Substitutions in a minibinder against a BetI-type repressor protein

The target is a BetI-type transcriptional repressor C-terminal domain-containing protein from Actinomycetes.

Target sequence: MAAALDTISGETVRDAAGHTVAVDELLRCVVQAWSEVLRNDEVRGPAAEGFEKVRASIADALRRGRAAGAVPAAVDPDRGARVVMGLLHGFLLQRVAFGLTDTTGFADDLRAGLIL

Starting binder sequence: DDDDDDDKEYRKQKIKINAAYHLILRLLFDDDDDAEEKIREAIENLREAAEEFKKALRKRRRRR

Predicted structure:
Amino acid sequence: MAAALDTISGETVRDAAGHTVAVDELLRCVVQAWSEVLRNDEVRGPAAEGFEKVRASIADALRRGRAAGAVPAAVDPDRGARVVMGLLHGFLLQRVAFGLTDTTGFADDLRAGLIL
Amino acid sequence: DDDDDDDKEYRKQKIKINAAYHLILRLLFDDDDDAEEKIREAIENLREAAEEFKKALRKRRRRR
């Protein structure tokens, strides 16, 4: 969770070749590519497969947190994973569209939202 | 032909961008020991696909 927030909160990242890459430029391309799902079945299929793999990874992380006592037993990992994805993607859109990059307390607020 | 090829390249780059993005997200929630290196490789792939996407988009605009 924190690493994902760091990725979308920073101004630059480095790729494997050592290039410094502007995060906002990458995220704008991602949002444009993700929106193509709305109008293009050839893009939708692979995107849906990737989305499901992300959901499953988050669900596994929530299961580990629940087993460790860090995530409440009442949280359904599978449904909670989609909530986490929704909030993460909502933050991504706020950053891309409106420049809202402040992540102060976001991880804690996200956790609190899962409890409610 | 050229219009079909441009559309295929446009879609190809969008598929690559989505794939790299989802791989990065998956690796961020994975506790794999080499996840950081794989994330950097995925960022490189994303940057390259983004550049090809922008080139394809410019070509579509000019052909209009």

All structures here are computed, and every effect on binding is a prediction drawn from them rather than a measurement.

Round 1. Arg11Lys/Leu46Asn: a worse binder, by prediction. In the starting design, Arg11 on the binder's first helix forms a salt bridge with target Glu42, and Leu46 on the second helix rests against target Leu26 and Val30. The variant cannot be placed reliably on the target. Lysine keeps the charge, so a polar asparagine facing hydrophobic side chains is the likelier problem, though neither substitution is tested alone. The starting design remains the incumbent.

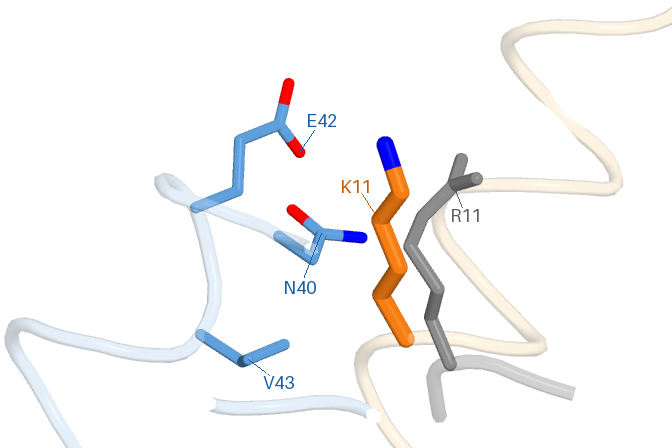
Arg11Lys beside target Asn40, Glu42 and Val43, with the old side chain in gray, the new one in orange and target residues in blue. Throughout, dashed lines are the polar contacts of just the one model drawn; the text counts only contacts that most of the models share.

Round 2. Basically, Ile17Thr/Arg40Lys leaves predicted binding where it is. On the first helix, the smaller Thr17 touches target Cys29, Val30 and Ala33, just as isoleucine does. On the second, Lys40 keeps the hydrogen bond to target Ala16, which joins two backbones and needs no particular side chain. Lys40 also meets target Asp15, while binder Lys14 loses its salt bridge to target Glu36. Neither substitution is kept.

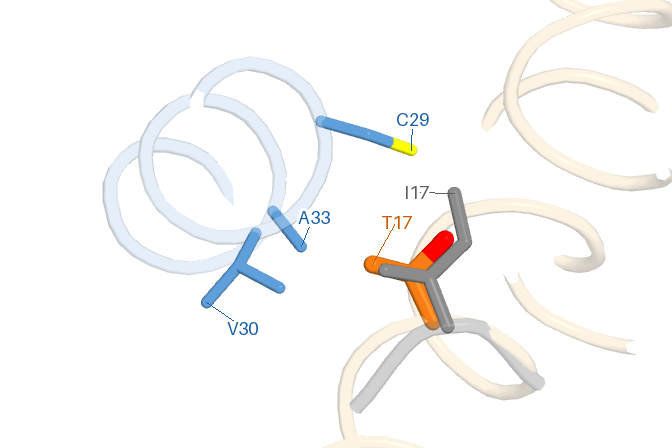
Ile17Thr with target Cys29, Val30 and Ala33.

Round 3. Against the incumbent, the Tyr21Ile/Arg47Thr variant loses on predicted affinity. Binder Tyr21, on the first helix, lies against target Val30, His89 and Leu92 and hydrogen-bonds to the histidine. Binder Arg47, on the second, pairs with target Asp15. The variant's pose is uncertain, but isoleucine lacks the ring and hydroxyl and threonine lacks the charge, so either loss could matter. The incumbent stays.

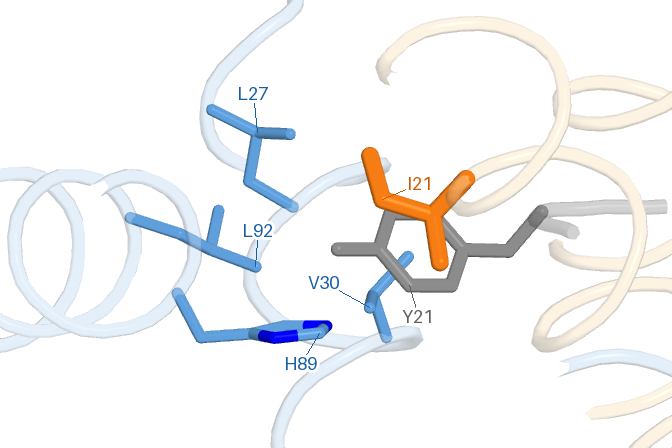
Tyr21Ile with target Leu27, Val30, His89 and Leu92.

Round 4. Ile15Glu/Phe29Glu/Glu44Gly: a weaker binder in the model. On the incumbent's first helix, Ile15 touches target Val43 and Pro46, and Phe29 sits among target Met1, Ala4 and Ile58. Its Glu44 lies against target Asp15 and Ala16. No dependable complex emerges for the variant, which is dropped. Placing carboxylates on nonpolar patches is plausibly costly, and glycine may also loosen the second helix.

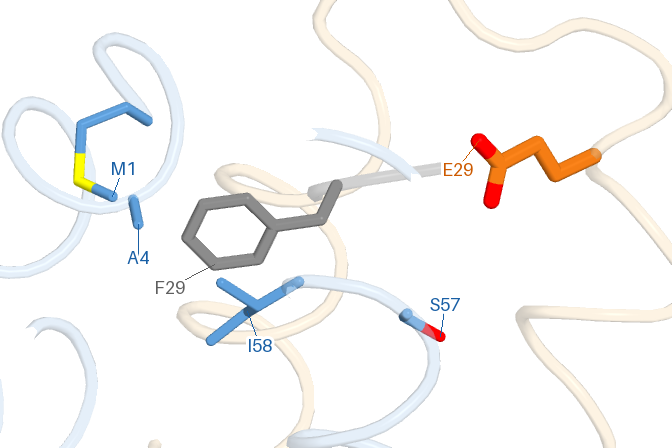
Phe29Glu, laid onto the incumbent's pose, with target Met1, Ala4, Ser57 and Ile58.

Round 5. Basically, Ile15Pro/His22Val pushes predicted binding downward. Both sites are on the first helix, where His22 spans target Ala47, Gly50, Phe51 and Val54. With no trustworthy pose, the explanation is an inference: proline lacks the amide hydrogen a helix uses, and valine may be too short to cover the surface under the histidine ring. Both are discarded.

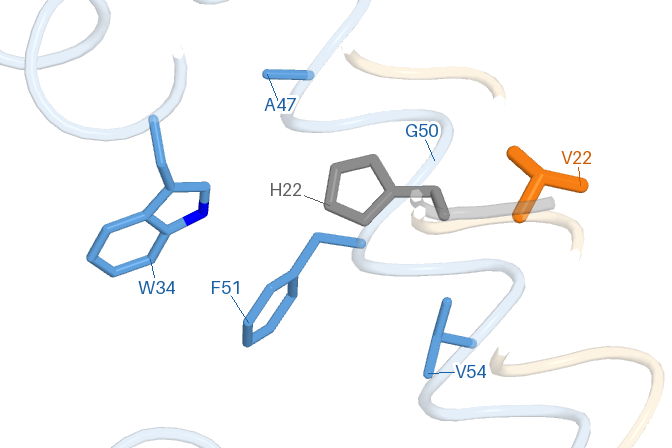
His22Val, overlaid on the incumbent's pose, with target Trp34, Ala47, Gly50, Phe51 and Val54.

Round 6. The Tyr10Glu/Ile17Thr/Arg40Leu variant loses to the incumbent on computed affinity. Binder Tyr10 only grazes target Glu36 and Arg39, and the variant's placement is too uncertain to show new contacts. Ile17Thr is part of the tie in round 2, which shifts suspicion toward the other substitutions or the combination, without settling the cause. Nothing is carried forward.

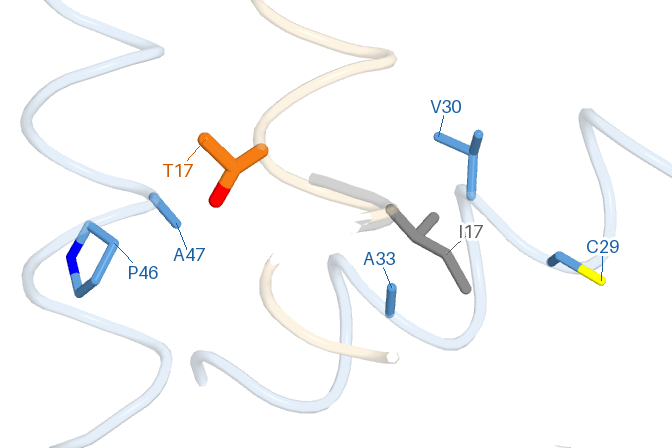
Ile17Thr, laid onto the incumbent's pose, with target Cys29, Val30 and Ala33.

Round 7. Tyr10Pro/Phe29Met/Phe53Ala: expected to be a worse binder. The variant has no well-defined position on the target. Proline may disturb the first helix, methionine replaces the rigid ring beside target Ile58 with a flexible chain, and alanine removes the second-helix ring that leans on target Gln32. Any of these could contribute, and the incumbent stands.

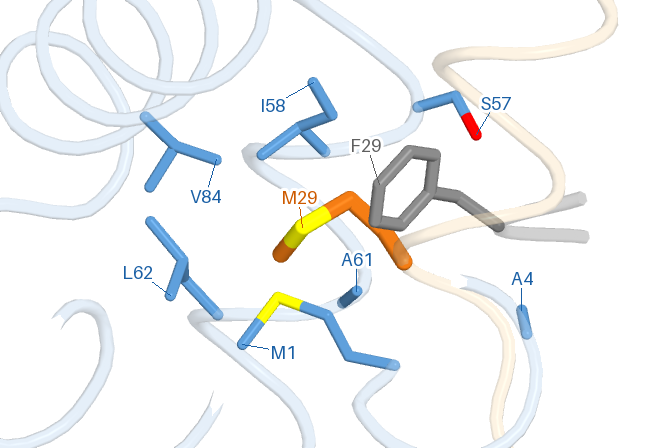
Phe29Met with target Met1, Ala4, Ser57, Ile58 and Ala61.

Round 8. Basically, Ile17Arg/Arg26Lys lowers modelled binding, and the pair is set aside. The variant's pose is again unresolved. Binder Arg26 sits near the like charge of target Lys53, and lysine preserves that charge. The more drastic change is at binder position 17, where a long, charged arginine probably suits the nonpolar patch of target Cys29, Val30 and Ala33 poorly.

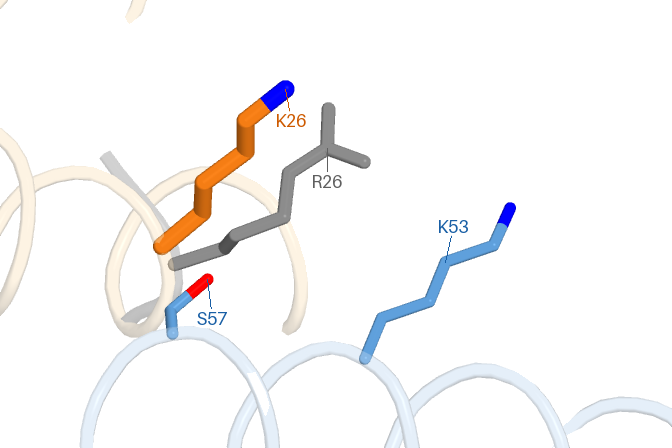
Arg26Lys, overlaid on the incumbent's pose, with target Lys53 and Ser57.

Round 9. Against the incumbent, the Asn18Leu/Phe53Tyr variant wins on predicted affinity. Binder Asn18, on the first helix, hydrogen-bonds to the backbone of target Ala33 and touches target Ala47. Leucine gives those up, stays against Ala33 and reaches target Trp34. Binder Tyr53 hydrogen-bonds to target Gln32, which phenylalanine only touches. Hydrophobic burial, the new bond or both may explain the gain, despite binder Leu28 losing touch with target Ala3. This variant becomes the incumbent.

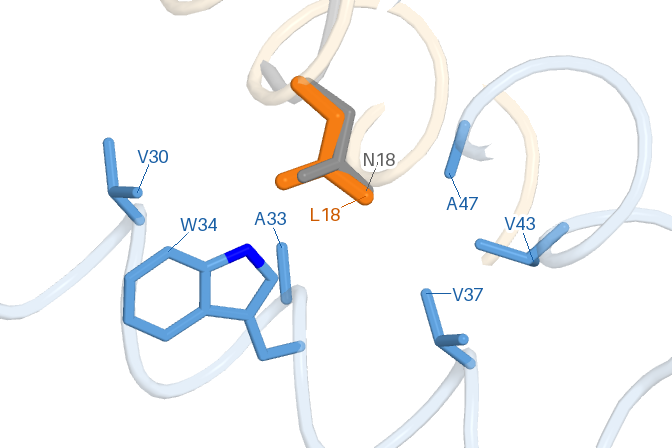
Asn18Leu with target Val30, Ala33, Trp34, Val37 and Ala47.

Round 10. Arg26Ala/Asp31Gly: essentially no change in predicted binding. Binder Ala26 removes the positive charge near target Lys53, keeps contact with target Val54 and makes a backbone hydrogen bond to target Ser57. In the binder's loop, Gly31 forfeits the aspartate's salt bridge to target Arg64. A gain and a loss may be cancelling. The incumbent is retained.

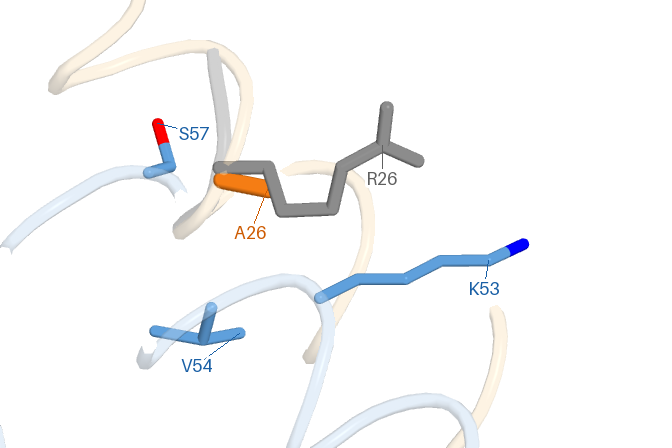
Arg26Ala with target Lys53, Val54 and Ser57.

Round 11. Basically, His22Tyr/Arg40Gln moves computed binding nowhere. Binder Tyr22 gains a hydrogen bond to target Trp34 and still covers target Gly50, Phe51 and Val54, but no longer Ala47, which may be an even trade. Binder Gln40 drops arginine's contact with target Asp15 while holding the backbone bond to target Ala16. The pair is not adopted.

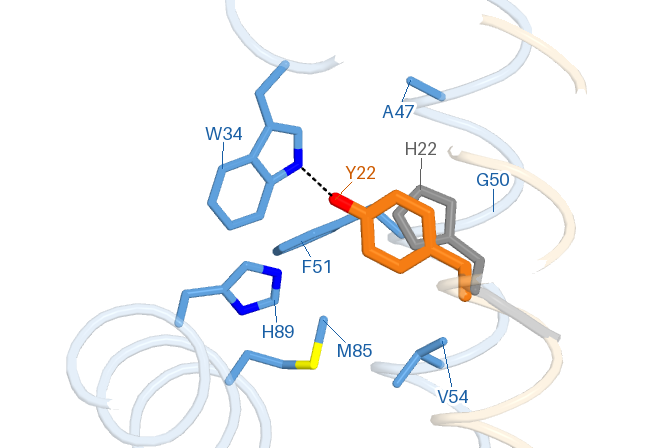
His22Tyr with target Trp34, Ala47, Gly50, Phe51 and Val54.

Round 12. The His22Phe/Leu27His variant beats the incumbent on modelled affinity. Binder Phe22 keeps all the histidine's partners, including target Ala47, and adds packing against target Trp34. Binder position 27 has no lasting contact before or after, so a nonpolar ring on this nonpolar surface is the likelier cause, though it is not isolated. Elsewhere, binder Tyr53 settles against target Gln32, while binder Arg11 and Ile15 lose target Val43 and Pro46, respectively. Both substitutions are carried forward.

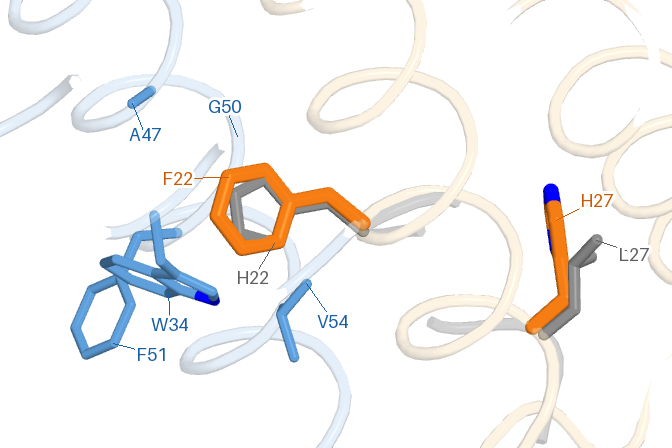
His22Phe/Leu27His with target Trp34, Ala47, Gly50, Phe51 and Val54.

Round 13. Leu18Trp/Lys54Asn: a poorer binder, as modelled. Binder Trp18 extends beyond leucine's partners to target Val37 and Ala47, but binder Phe22 loses Ala47, suggesting that the rings compete for room. On the second helix, Asn54 gives up lysine's salt bridge to target Glu25 and only brushes target Cys29. Crowding or the lost charge could be responsible, even though binder Phe29 picks up target Ser57 and Ala61. The incumbent holds.

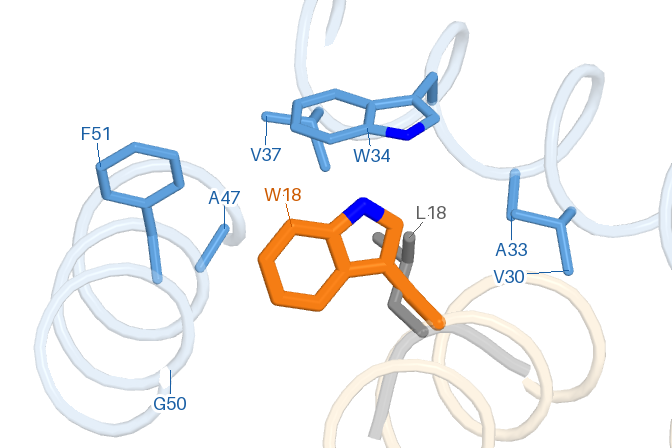
Leu18Trp with target Ala33, Trp34, Val37 and Ala47.

Round 14. Basically, Arg26Glu/Arg40Tyr leaves expected binding level. Binder Glu26 removes the like-charge pairing with target Lys53 but forms no salt bridge in its place, keeping just the backbone bond to target Ser57. Binder Tyr40 loses arginine's hydrogen bond to the backbone of target Arg14 and retains the backbone bond to target Ala16. These surviving main-chain contacts may explain the tie. Neither substitution is kept.

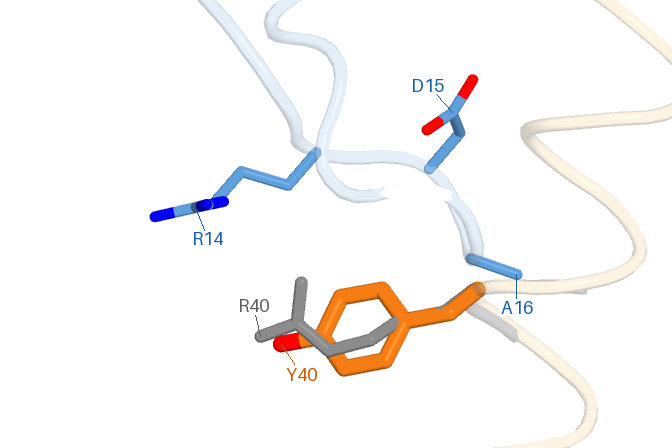
Arg40Tyr with target Arg14, Asp15 and Ala16.

Round 15. Against the incumbent, the Lys14Arg/Asp30Ser variant comes out ahead on predicted affinity. Binder Arg14, like the lysine, lies against target Ala33 and forms a salt bridge with target Glu36, though it also nears the like charge of target Arg39. In the loop, Ser30 skims target Ser57 and Arg64 as aspartate does. Binder Phe29 gains contact with target Ala4, but the contacts do not clearly explain the improvement. The variant takes over as incumbent.

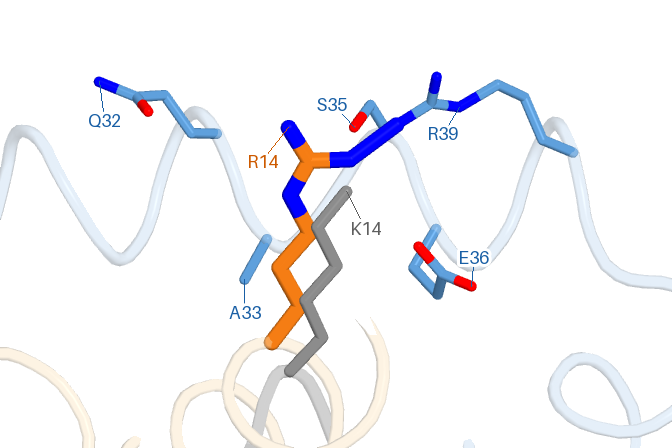
Lys14Arg with target Gln32, Ala33, Glu36 and Arg39.

Round 16. Tyr10Ile/Arg26Ala/Ala50Ser: a better binder, by prediction. Binder Ala26 exchanges arginine's approach to target Lys53 for packing on target Val54, keeping the backbone bond to target Ser57. On the second helix, Ser50 touches target Cys29 as alanine does, and binder Lys54 now joins it. Binder position 10 makes no persistent contact either way. Relief of repulsion is plausible, this time with binder Asp31 intact, but round 14 also removes that charge and only ties, so the credit stays unassigned. All three enter the incumbent.

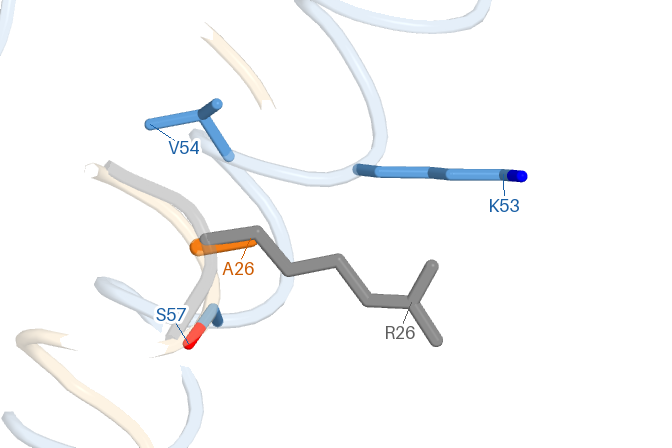
Arg26Ala beside target Lys53, Val54 and Ser57.

Round 17. Basically, Leu18Glu/Tyr21Phe pushes predicted binding steeply downward. Binder Glu18 still lies against target Ala33 and Trp34, and even hydrogen-bonds to the latter's backbone, but it brings a carboxylate into nonpolar surroundings. Binder Phe21 touches target Val30 and Leu92 and loses target His89, along with the hydrogen bond to it. Burying a charge and removing the hydroxyl could each contribute to the large loss. The pair is rejected.

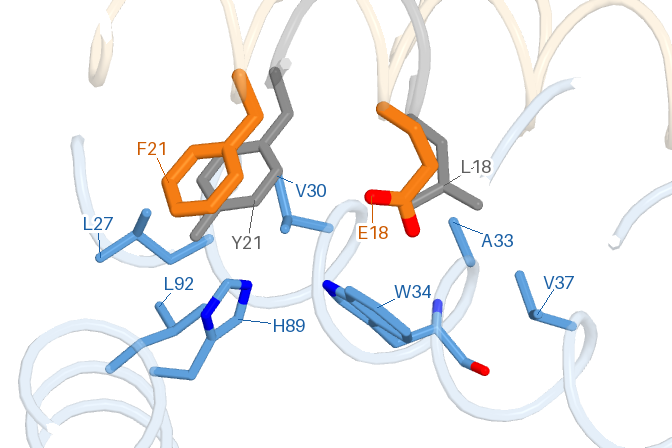
Leu18Glu/Tyr21Phe with target Val30, Ala33, Trp34, His89 and Leu92.

Round 18. The Arg47Asn/Ser50Arg variant trails the incumbent on computed affinity. Binder Asn47 touches target Val21 and Leu26 but loses the salt bridge to target Asp15. Binder Arg50 makes a new one to target Glu25 and spreads over target Leu26 and Cys29, while binder Lys54 loses Cys29. The new pairing apparently fails to make up for the lost one, or for the added bulk. The incumbent is unchanged.

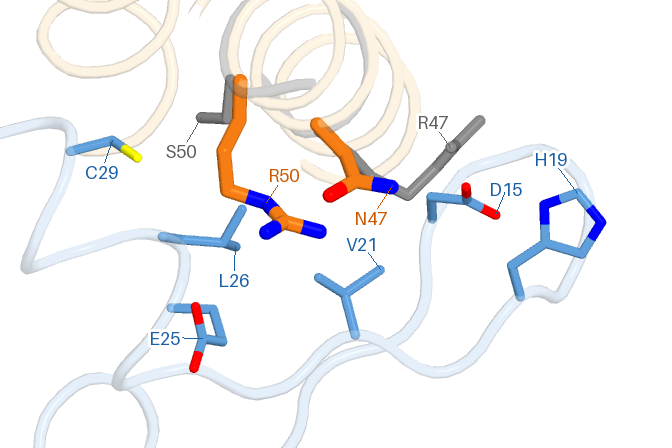
Arg47Asn/Ser50Arg with target Asp15, Val21, Glu25, Leu26 and Cys29.

Round 19. Phe29Tyr/Glu41Arg: no real change in modelled binding. Binder Tyr29 keeps target Ala4, Ser57 and Ile58 and the backbone bond to target Arg64, while trading target Met1, Leu5 and Leu88 for Ala61. Binder position 41 hardly reaches target Ala16 with either charge. Elsewhere, binder Tyr21 gains target Trp34, and binder Glu51 nears the like charge of target Glu25. The shifts seem to balance, and the incumbent stays.

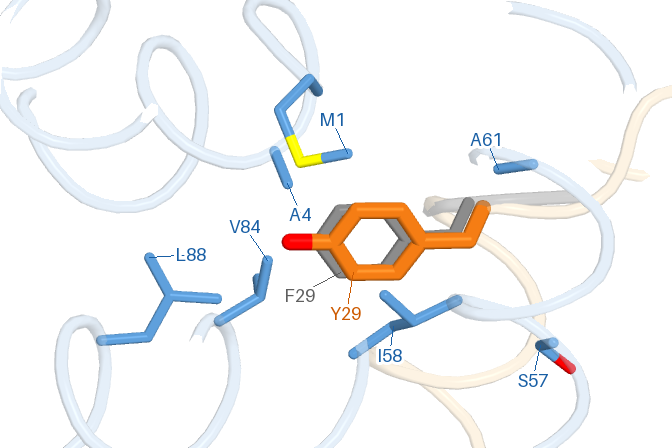
Phe29Tyr with target Met1, Ala4, Ser57, Ile58, Ala61 and Leu88.

The best design overall is the incumbent from round 16, carrying Tyr10Ile/Lys14Arg/Asn18Leu/His22Phe/Arg26Ala/Leu27His/Asp30Ser/Ala50Ser/Phe53Tyr. It is predicted to bind far better than the starting design, and its interface is modelled with confidence.

Final binder sequence: DDDDDDDKEIRKQRIKILAAYFLILAHLFSDDDDAEEKIREAIENLREASEEYKKALRKRRRRR

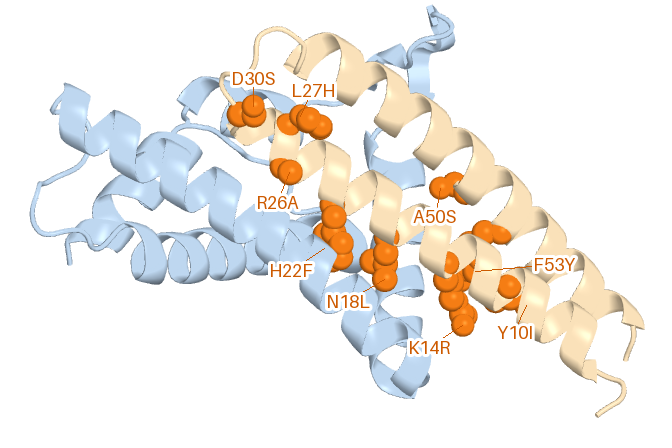
The whole final complex, with the target in pale blue, the binder in pale orange and side chains that differ from the start as orange spheres.

For this target, the predictions favor a largely hydrophobic face along the binder's first helix. Binder Ile17 covers target Cys29, Val30 and Ala33, while binder Leu18 and Phe22 both meet target Trp34, the ring extending across target Ala47 to Val54. Binder Tyr21 supplies a hydroxyl for target His89. Position 29 suits an aromatic ring beside target Ala4 and Ile58, with the phenylalanine and tyrosine designs about level, and alanine is enough at position 26, near target Lys53.

Around that face, the favored design pairs binder Arg14 with target Glu36, binder Asp31 with target Arg64 and binder Arg47 with target Asp15. Its second helix also offers Leu46 to target Leu26 and Val30, a small residue at position 50 to target Cys29, and Tyr53 to target Gln32. Binder position 40 bonds through its backbone, and variants with lysine, glutamine or tyrosine there tie.

The predictions disfavor designs that put charge at binder positions 15, 17, 18 or 29, proline in the first helix, or bulky side chains at 18 or 50, and those that give up Tyr21, Leu46 or Arg47. Because every round changes several residues together, each of these single-position preferences is an inference.